User: I have an antibody Fv, VH plus VL, aimed at a DUF493 domain-containing protein from Helicobacter. Which part of the target does the binder cover?
Target sequence: MQTLEGKPQIDYPTQWEYRLIGSQREALLALIEEVIEHPSVIKDGQQSSGGKFVSVIVQTLVQDEAERDRIFMRFKQSSVVNLVL
Starting design: VH: QVQLVQSGGEVKKPGASVKVSCKASGYTLGNRGISWVRQAPGQGLEWMGWINLNSGRTNYEQKFQGRVTMTTDTSTGTAYMELRSLTSDDTAVYYCARFAKFIPYENDDTQESVWGQGTTVTVSS VL: DIQLTQSPDSLAVSLGERATINCKSSQSLLFFDSDKNYLAWYQQKPGQPPKLLIYWASTRASGVPDRFSGSGSGTDFTLTISSLQAEDVAVYYCQQYFTRSYTFGGGTKVDIK

Predicted complex (target, then binder):
């Protein structure tokens, strides 16, 4: 019997969730349309105290770990995103 | 009332190019994409490609890759489609359209479709 | 690429009778084992752009008469006109929006017999 080392195994394709935090909701939505290649749904998240930041959540199908990580990096590197989770 | 208004019909020679415009009327288009679809006489609908109006990112159907260029002017809400190296097989009505959302909101999955009136392009020698 | 195959290519139906149009997808259009199938139906009359009839495979668009209904899931979909009216003479197209490529079926011409 082979023992799996250290991590839960994720079976792909799977659903993955990203939370994008930025100052301009429409810019976050445009970025999602640019980056996401598979069926998805968008939810509004919480706003910061005082309304300076907004949060947009995207749930999407990802085909494998490489795609999951590539999407994260594209969100993280965009100038319209302050934080991606 | 939301409308997409396209430029007028054109007659072209084989080998020329055509550039069709599509302007939103009656609302701000936001960051949604615009598709271009053509229909040859007596034929079905043929999707040509899509452009993100905010970023300018495009996705072209393989058949048109290398011959089509889609662009946008976000300040005017206008999309453009240019088709190069025309042949008589490119004679068609060209539509711009917004389709059902590829990425709907969880709490509002209502869909609508908005089509331009069409632009007839005739390619003849 | 997702291919959509419609059948039949044309049909003729007596006024008041049922018309049935089929659309088959090369891939499942069902989102995460949910009830959402990314399939739409359009009606196109001569000289006009297409008009949205059905989205999510079975939801009627605003203003579309009850005689139009959509059904099916995954790869097999059906548009039904329960009692054909004269104004229903048109070409009908299925469309997938599961991917950004937005492909269409080949169309089904519906005429009065």
């Amino acid at each position: 019997m082979q023992t799996l080392e250290g991590k839960p195994q994720i079976d792909y394709p799977t659903q993955w969730e990203y939370r994008l935090i930025g100052s301009q909701r429409e810019a976050l939505l445009a970025l999602i349309e640019e980056v996401i290649e598979h069926p998805s749904v968008i939810k509004d998240g919480q706003q910061s105290s005082g309304g300076k930041f907004v949060s947009v959540i995207v749930q999407t199908l990802v085909q494998d770990e490489a795609e999951r990580d590539r999407i994260f990096m594209r969100f993280k590197q965009s100038s319209v995103v302050n934080l991606v989770l | 009332q939301v409308q997409l208004v396209q430029s007028g019909g054109e007659v072209k020679k084989p080998g020329a190019s055509v550039k069709v415009s599509c302007k939103a009327s009656g609302y701000t288009l936001g960051n949604r994409g615009i598709s271009w679809v053509r229909q040859a006489p007596g034929q079905g609908l043929e999707w040509m490609g899509w452009i993100n109006l905010n970023s300018g990112r495009t996705n072209y159907e393989q058949k048109f890759q290398g011959r089509v260029t889609m662009t946008t002017d976000t300040s005017t809400g206008t999309a453009y489609m240019e088709l190069r190296s025309l042949t008589s097989d490119d004679t068609a009505v060209y539509y711009c359209a917004r389709f059902a959302k590829f990425i709907p909101y969880e709490n509002d999955d209502t869909q609508e479709s908005v089509w331009g009136q069409g632009t007839t392009v005739t390619v003849s020698s | 690429d997702i291919q959509l195959t419609q059948s039949p290519d044309s049909l003729a139906v007596s006024l008041g009778e049922r018309a049935t149009i089929n659309c088959k997808s090369s891939q499942s259009l069902l989102f995460f084992d949910s009830d959402k199938n990314y399939l739409a139906w359009y009606q196109q009359k001569p000289g006009q752009p297409p008009k949205l009839l059905i989205y999510w495979a079975s939801t009627r668009a605003s203003g579309v008469p009850d005689r139009f209904s959509g059904s099916g899931s995954g790869t097999d979909f059906t548009l039904t006109i329960s009692s054909l009216q004269a104004e229903d003479v048109a070409v009908y197209y299925c469309q997938q929006y599961f991917t950004r490529s937005y492909t269409f079926g080949g169309g089904t011409k519906v005429d009065i017999k």

Expert: It covers a helix, the loop after it and a neighboring strand. The helix offers Arg25, Glu26, Leu29, Ala30, Glu33 and Glu34, the loop runs from Ile36 to Pro39, and the strand supplies Ser40 to Lys43. So the surface is mixed: an acidic stretch, a greasy patch around Ile36 and Ile42, and exposed backbone along the strand edge. Leu61 lies at the side nearest VL.

In the starting design, VH CDR-H3 lies along the strand, with Ile103 among Ile36, Val41 and Ile42. VH Arg57 pairs with target Glu37, as does VL Arg100, while VL Phe31 and Phe98 sit against target Pro39. Residues are numbered sequentially along each chain. The structures and the binding outcomes alike are computer predictions; nothing here has been measured.

User: Start with CDR-H3. What happens to affinity for the target when VH p.Pro104Arg is introduced?

Expert: Predicted affinity rises, by a large margin, so this design becomes the parent. Pro104 shares a backbone-to-backbone hydrogen bond with target Ile42. Arg104 keeps that bond, adds another with Ser40, and lays its side chain against Val41. Arginine's longer side chain probably helps by covering strand surface that proline leaves open.

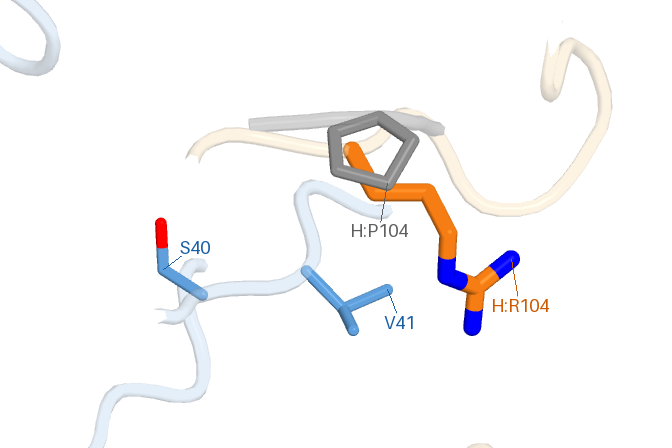
VH p.Pro104Arg in close-up with target Ser40 and Val41; the old side chain is gray, the new one orange and the target's residues blue. The close-ups each come from a single predicted structure, whose polar contacts are dashed; a bond that most other predictions lack is treated as absent in the text.

User: What's the binding verdict on VH p.Trp50Arg/VL p.Arg100Ile?

Expert: Indifferent: no real change in predicted binding, and the parent stays. VH Trp50, in CDR-H2, rests against target Glu33 and Glu34, whereas Arg50 holds no steady contact. VL Arg100, in CDR-L3, hydrogen-bonds to the backbone of Glu33, Glu34 and Ile36; Ile100 only packs against Glu37. Contacts gained elsewhere, including a salt bridge from VH Glu106 to target Lys43, may offset these losses. Since the changes come together, neither can be judged alone.

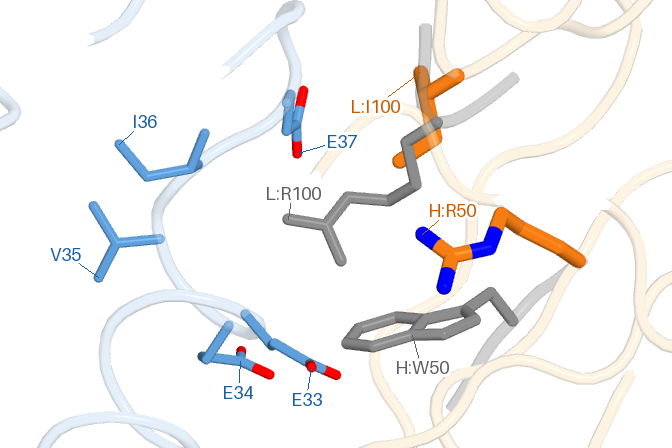
VH p.Trp50Arg and VL p.Arg100Ile beside target Glu33, Glu34, Val35, Ile36 and Glu37.

User: Give me a call on VH p.Arg32Ser, in CDR-H1: keep, cut, or indifferent?

Expert: Keep; predicted binding improves, and this design is the new parent. That may surprise, because Arg32 forms a salt bridge with target Glu26 and leans on Glu33, and serine gives up that charge pairing. In return, the backbone of Ser32 hydrogen-bonds to Glu33, as does the backbone of neighboring Asn31. VH Arg57 also regains its salt bridge with target Glu37. A plausible reading is that the smaller side chain lets the loop sit closer to the helix.

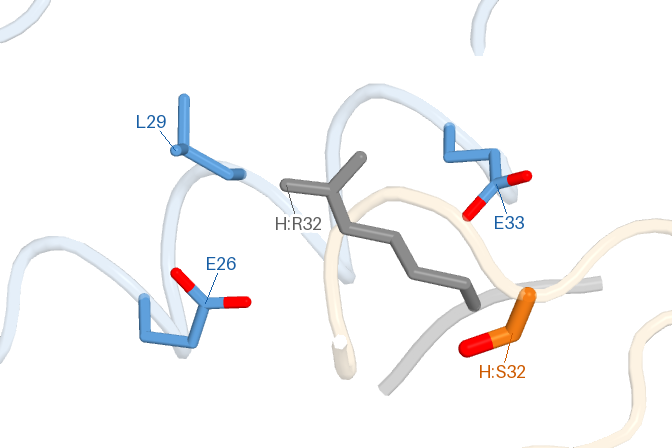
VH p.Arg32Ser near target Glu26, Leu29 and Glu33.

User: Does VH p.Gly30Arg do anything to binding at all?

Expert: Not really; it's predicted to be neutral, so the parent is unchanged. Gly30, also in CDR-H1, uses its backbone to hydrogen-bond with target Glu26. Arg30 replaces that with a salt bridge to the same glutamate and some packing on Leu29, but it also brings its positive charge close to target Arg25. The new attraction and the new repulsion may roughly cancel.

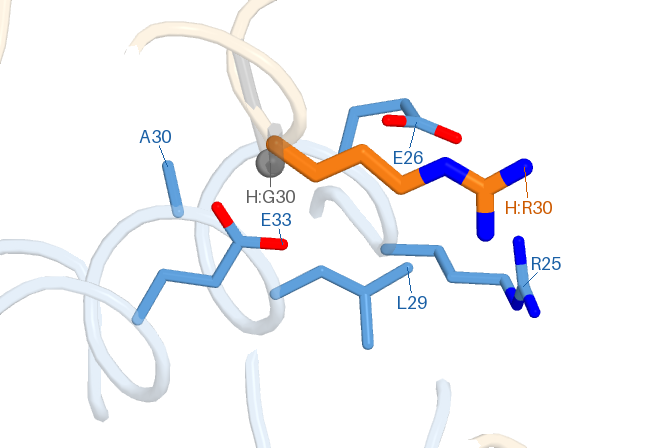
VH p.Gly30Arg with target Arg25, Glu26, Leu29, Ala30 and Glu33.

User: What's the binding outcome of VH p.Gly33Arg/VL p.Phe32Leu?

Expert: A large predicted reduction, so the parent stays. VH Gly33 hydrogen-bonds to target Glu33 through its own backbone; Arg33 instead uses its side chain to reach that residue's backbone. In CDR-L1, VL Phe32 packs against target Thr14, Gln15 and Leu61, and Leu32 keeps no steady contact. The backbone bond from VH Gly30 to Glu26 disappears too. A bulky arginine in place of glycine could well disturb CDR-H1, but the pair doesn't show how much each change costs.

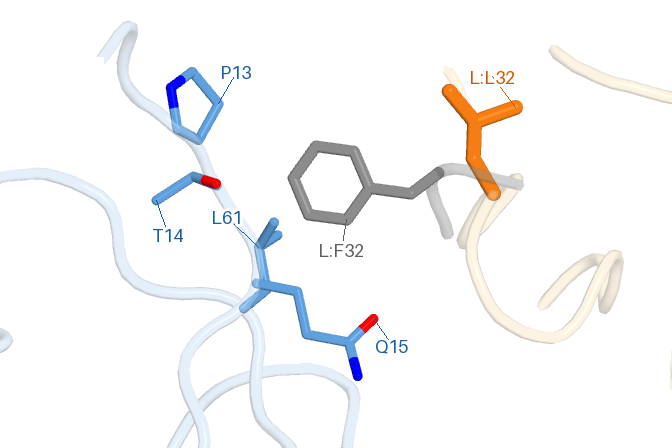
VL p.Phe32Leu, one of the two changes, beside target Pro13, Thr14, Gln15 and Leu61.

User: What happens to affinity when VL p.Thr99Lys is introduced?

Expert: Predicted affinity holds steady, and the parent carries on. Thr99, in CDR-L3, only grazes target Glu37 and His38, and Lys99 does no more. Despite the acidic neighbor, no salt bridge from the lysine appears. Meanwhile VH Arg57 trades its pairing with Glu37 for one with Glu34. A positive charge near an acidic residue probably earns little unless the two actually engage.

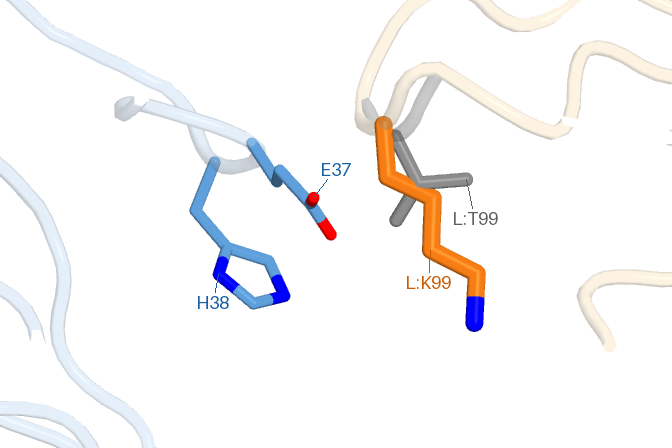
VL p.Thr99Lys near target Glu37 and His38.

User: What's the binding verdict on VH p.Arg57Glu/p.Phe102Pro?

Expert: Favorable: stronger predicted binding, and this design becomes the parent. In CDR-H2, Arg57 pairs with target Glu37 and hydrogen-bonds to the backbone of Glu34, but sits near the like-charged Arg74. Glu57 reverses the situation, forming a salt bridge with Arg74 while lying close to Glu34. In CDR-H3, Phe102 packs on Ile36, Glu37, His38 and Pro39; Pro102 keeps only Glu37 and His38, plus the backbone bond with Ser40. The opposite charge facing Arg74 may contribute, but the gain belongs to the pair.

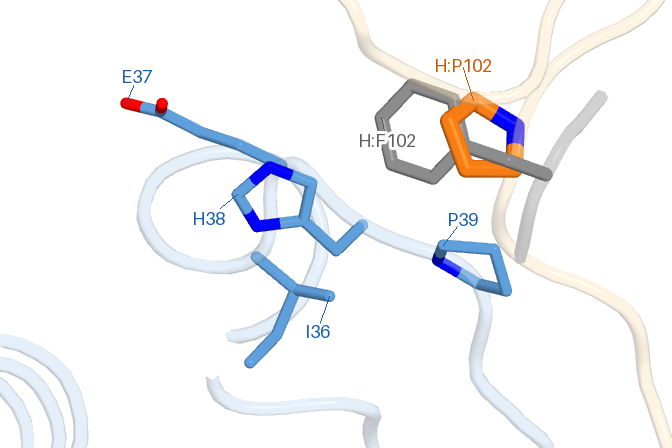
VH p.Phe102Pro, one of the two changes, with target Ile36, Glu37, His38 and Pro39.

User: Give me a call on VH p.Ile103Thr: keep, cut, or indifferent?

Expert: Cut; binding is predicted to worsen, so the parent stays. Ile103 is the greasy tip of CDR-H3, buried among target Ile32, Ile36 and Ile42. Thr103 retains only Ile36 from that trio and gains a hydrogen bond to Glu33. Threonine is smaller and more polar, so it likely fills this hydrophobic patch less well, and the new bond doesn't make up the difference.

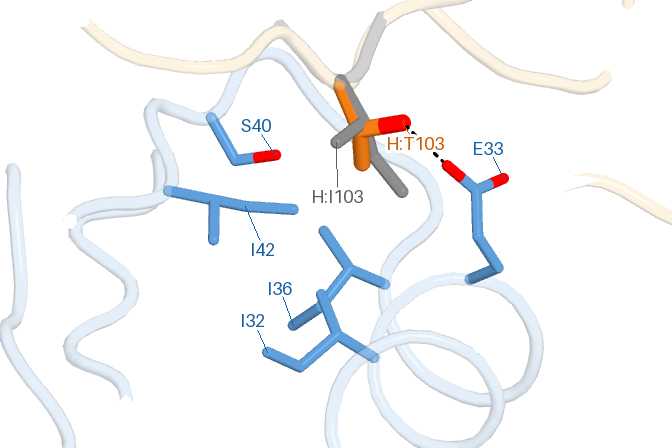
VH p.Ile103Thr among target Ile32, Glu33, Ile36, Ser40 and Ile42.

User: Does VH p.Tyr105Leu do anything to binding?

Expert: Not really; the prediction is neutral, and the parent is kept. Tyr105 packs against target Leu29 and Ile42, while Leu105 holds only Ile42. Several CDR-H2 contacts with Glu33 and Glu34 also drop out, though Glu57 now packs on Glu34 and Asn31 hydrogen-bonds to Glu33 through its backbone. Leucine is still hydrophobic, which may be enough at this spot.

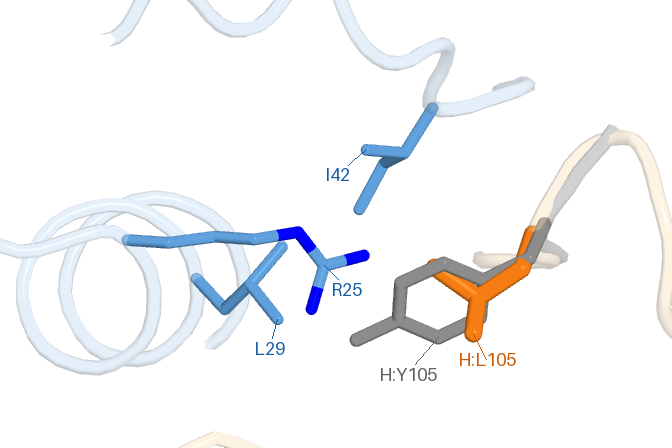
VH p.Tyr105Leu with target Arg25, Leu29 and Ile42.

User: What's the binding outcome of VH p.Gly30Asp?

Expert: A predicted reduction, so the parent stays. Gly30's backbone bond to target Glu26 is lost, and Asp30 finds no steady partner. Nearby, Leu29 comes away from Glu26, and the backbone of Ser32 lets go of Glu33. The likely problem is charge: aspartate is negative, and so are the glutamates that CDR-H1 faces.

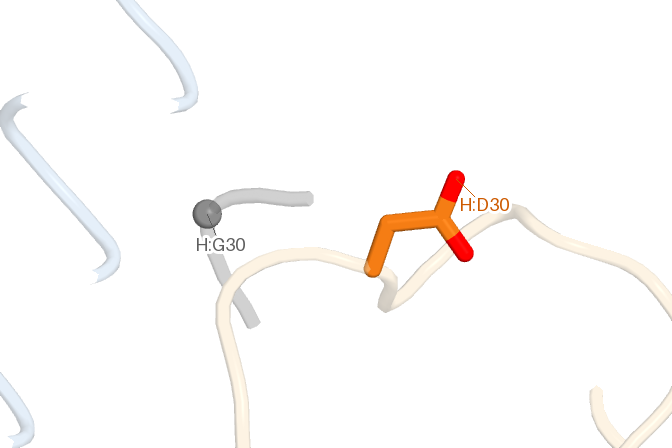
VH p.Gly30Asp, with the old binder laid onto the new pose and no target residue close enough to be drawn.

User: What happens to affinity when VL p.Phe32Tyr is introduced?

Expert: Predicted affinity holds steady; the parent is unchanged. Phe32 packs against target Leu61, and Tyr32 has no steady contact in its place. That single contact therefore seems to carry little weight. It also hints that VH Gly33Arg did much of the damage in the earlier pair, though leucine at VL 32 was never tried alone.

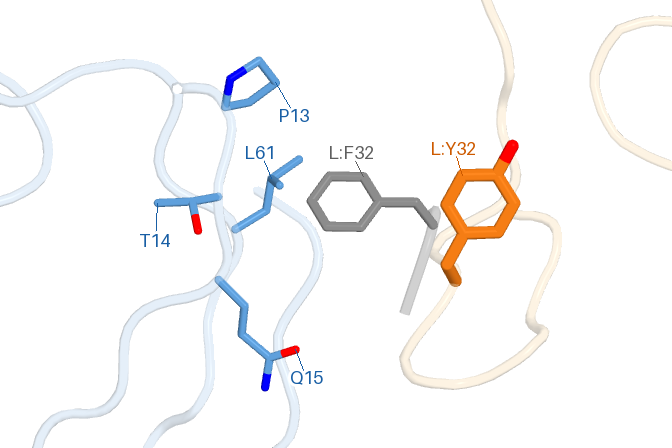
VL p.Phe32Tyr beside target Pro13, Thr14, Gln15 and Leu61.

User: What's the binding verdict on VH p.Pro102Ile?

Expert: Unfavorable: weaker predicted binding, so Pro102 remains in the parent. Position 102 itself doesn't explain this, since Ile102 packs on the same Glu37 and His38 and keeps the backbone bond with Ser40. The visible losses are in CDR-H1, where Gly30, Ser32 and Gly33 give up their backbone hydrogen bonds to target Glu26 and Glu33. How a change in CDR-H3 leads to that isn't clear from the contacts.

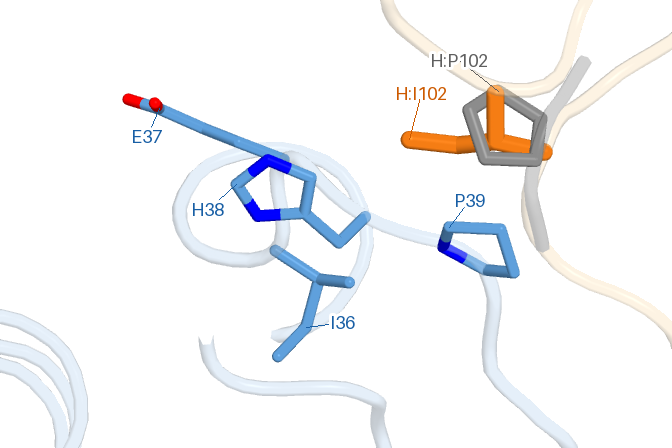
VH p.Pro102Ile near target Ile36, Glu37, His38 and Pro39.

User: Give me a call on VL p.Phe98Tyr: keep, cut, or indifferent?

Expert: Indifferent; predicted binding is flat, and the parent stays. Phe98, in CDR-L3, packs against target Pro39 and Leu61, and Tyr98 does the same. The aromatic ring is probably what matters here, with the added hydroxyl bringing no new contact.

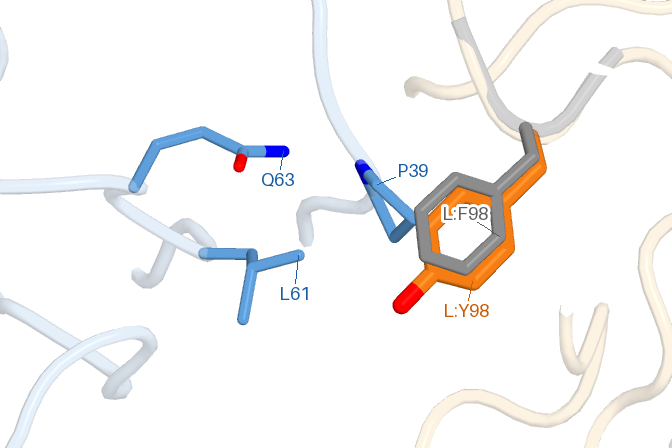
VL p.Phe98Tyr with target Pro39, Leu61 and Gln63.

User: Does VH p.Leu53Arg/p.Tyr105Leu do anything to binding?

Expert: Yes, it's predicted to weaken it, and the parent is retained. Tyr105Leu alone is neutral, so the penalty appears once Arg53 joins it. Yet neither Leu53 nor Arg53, in CDR-H2, has a steady target contact. Trp50 and Asn52 lose their hold on Glu33, but Leu105 alone shows those losses too. The bond from Gly30 to Glu26 also goes, and the contacts don't say why Arg53 would cause that.

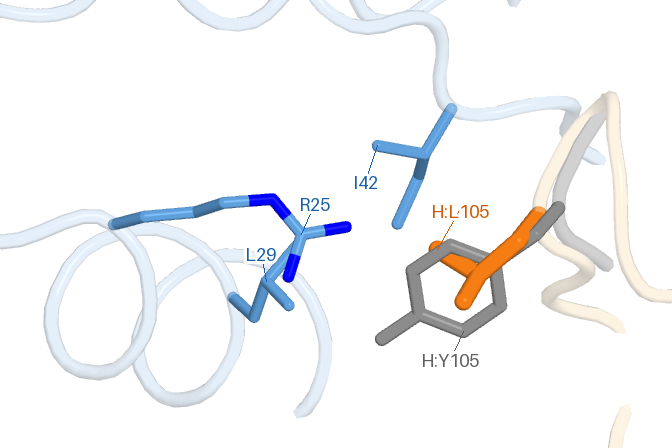
VH p.Tyr105Leu, one of the two changes, with target Arg25, Leu29 and Ile42.

User: What's the binding outcome of VH p.Tyr105Phe?

Expert: No meaningful shift is predicted, so the parent stays. Phe105 packs on target Leu29 and Ile42 just as Tyr105 does. The tyrosine hydroxyl has no target partner in the parent, which fits its removal costing nothing.

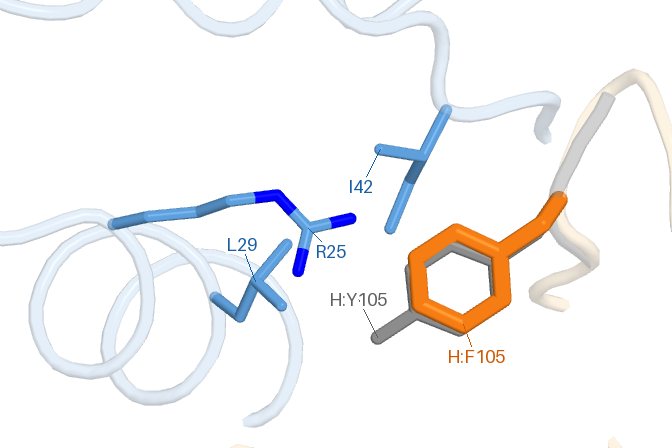
VH p.Tyr105Phe with target Arg25, Leu29 and Ile42.

User: What happens to affinity when VL p.Tyr38Asp is introduced?

Expert: Predicted affinity falls sharply, and the parent stands. Tyr38, in CDR-L1, packs against target Pro39, while Asp38 scarcely reaches it. The CDR-H1 backbone bonds to Glu26 and Glu33 vanish as well. A small, charged side chain is a poor substitute for an aromatic ring against proline, which probably accounts for part of the drop.

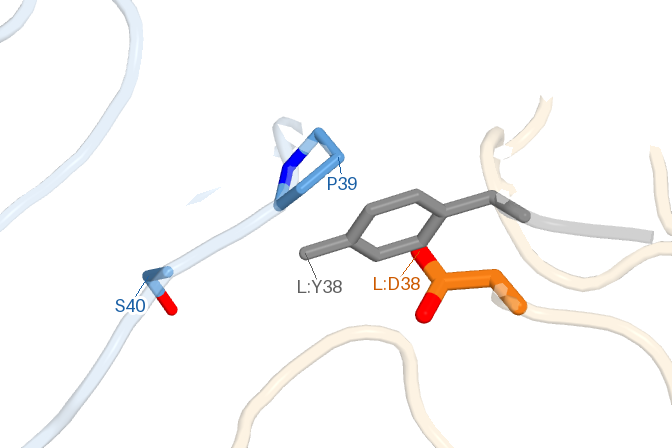
VL p.Tyr38Asp near target Pro39 and Ser40.

User: Which design comes out on top?

Expert: The one carrying VH p.Arg32Ser/p.Arg57Glu/p.Phe102Pro/p.Pro104Arg, with VL unchanged. It is predicted to bind far better than the starting design.
Best design: VH: QVQLVQSGGEVKKPGASVKVSCKASGYTLGNSGISWVRQAPGQGLEWMGWINLNSGETNYEQKFQGRVTMTTDTSTGTAYMELRSLTSDDTAVYYCARFAKPIRYENDDTQESVWGQGTTVTVSS VL: DIQLTQSPDSLAVSLGERATINCKSSQSLLFFDSDKNYLAWYQQKPGQPPKLLIYWASTRASGVPDRFSGSGSGTDFTLTISSLQAEDVAVYYCQQYFTRSYTFGGGTKVDIK

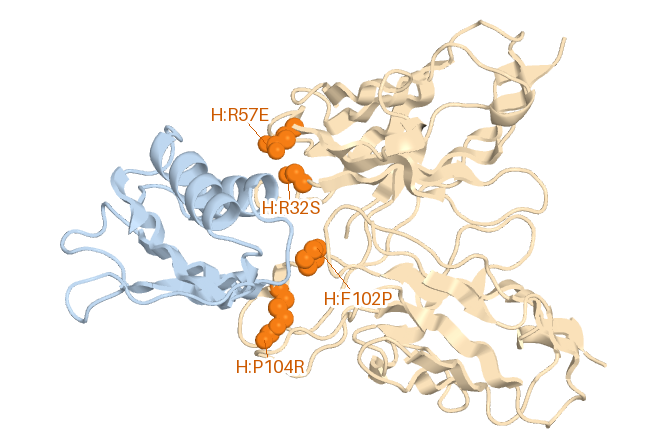
The whole final complex, with the target pale blue, the binder pale orange and the side chains that differ from the start as orange spheres.

User: What does this target want from a binder?

Expert: The predictions favor a CDR-H3 that runs along the strand, bonding backbone to backbone with target Ser40 and Ile42. Arginine at VH 104 suits that stretch far better than proline. VH 103 needs a bulky hydrophobic side chain for the patch formed by Ile32, Ile36 and Ile42. VH 105 is tolerant: tyrosine, phenylalanine and leucine come out alike. At VH 102, proline is preferred to isoleucine, but its advantage over phenylalanine is tied up with the change at 57.

CDR-H1 seems to work best small and close to the helix, with its backbone bonding to Glu26 and Glu33. Serine beats arginine at VH 32. At VH 30, glycine and arginine are equivalent, while aspartate, which adds negative charge beside glutamates, is worth avoiding. Arginine at VH 33 is suspect, though it was only tried alongside another change.

Charge has to match the immediate neighbor. Glutamate at VH 57 can pair with target Arg74, but its separate benefit is unproven. Extra positive charge isn't a reliable gain either: lysine at VL 99 adds nothing, and arginine at VH 53 appears harmful when Leu105 is present.

On the VL side, keep the aromatic ring at 38 against Pro39. Phenylalanine and tyrosine serve equally at 98, and also at 32, where contact with Leu61 looks dispensable.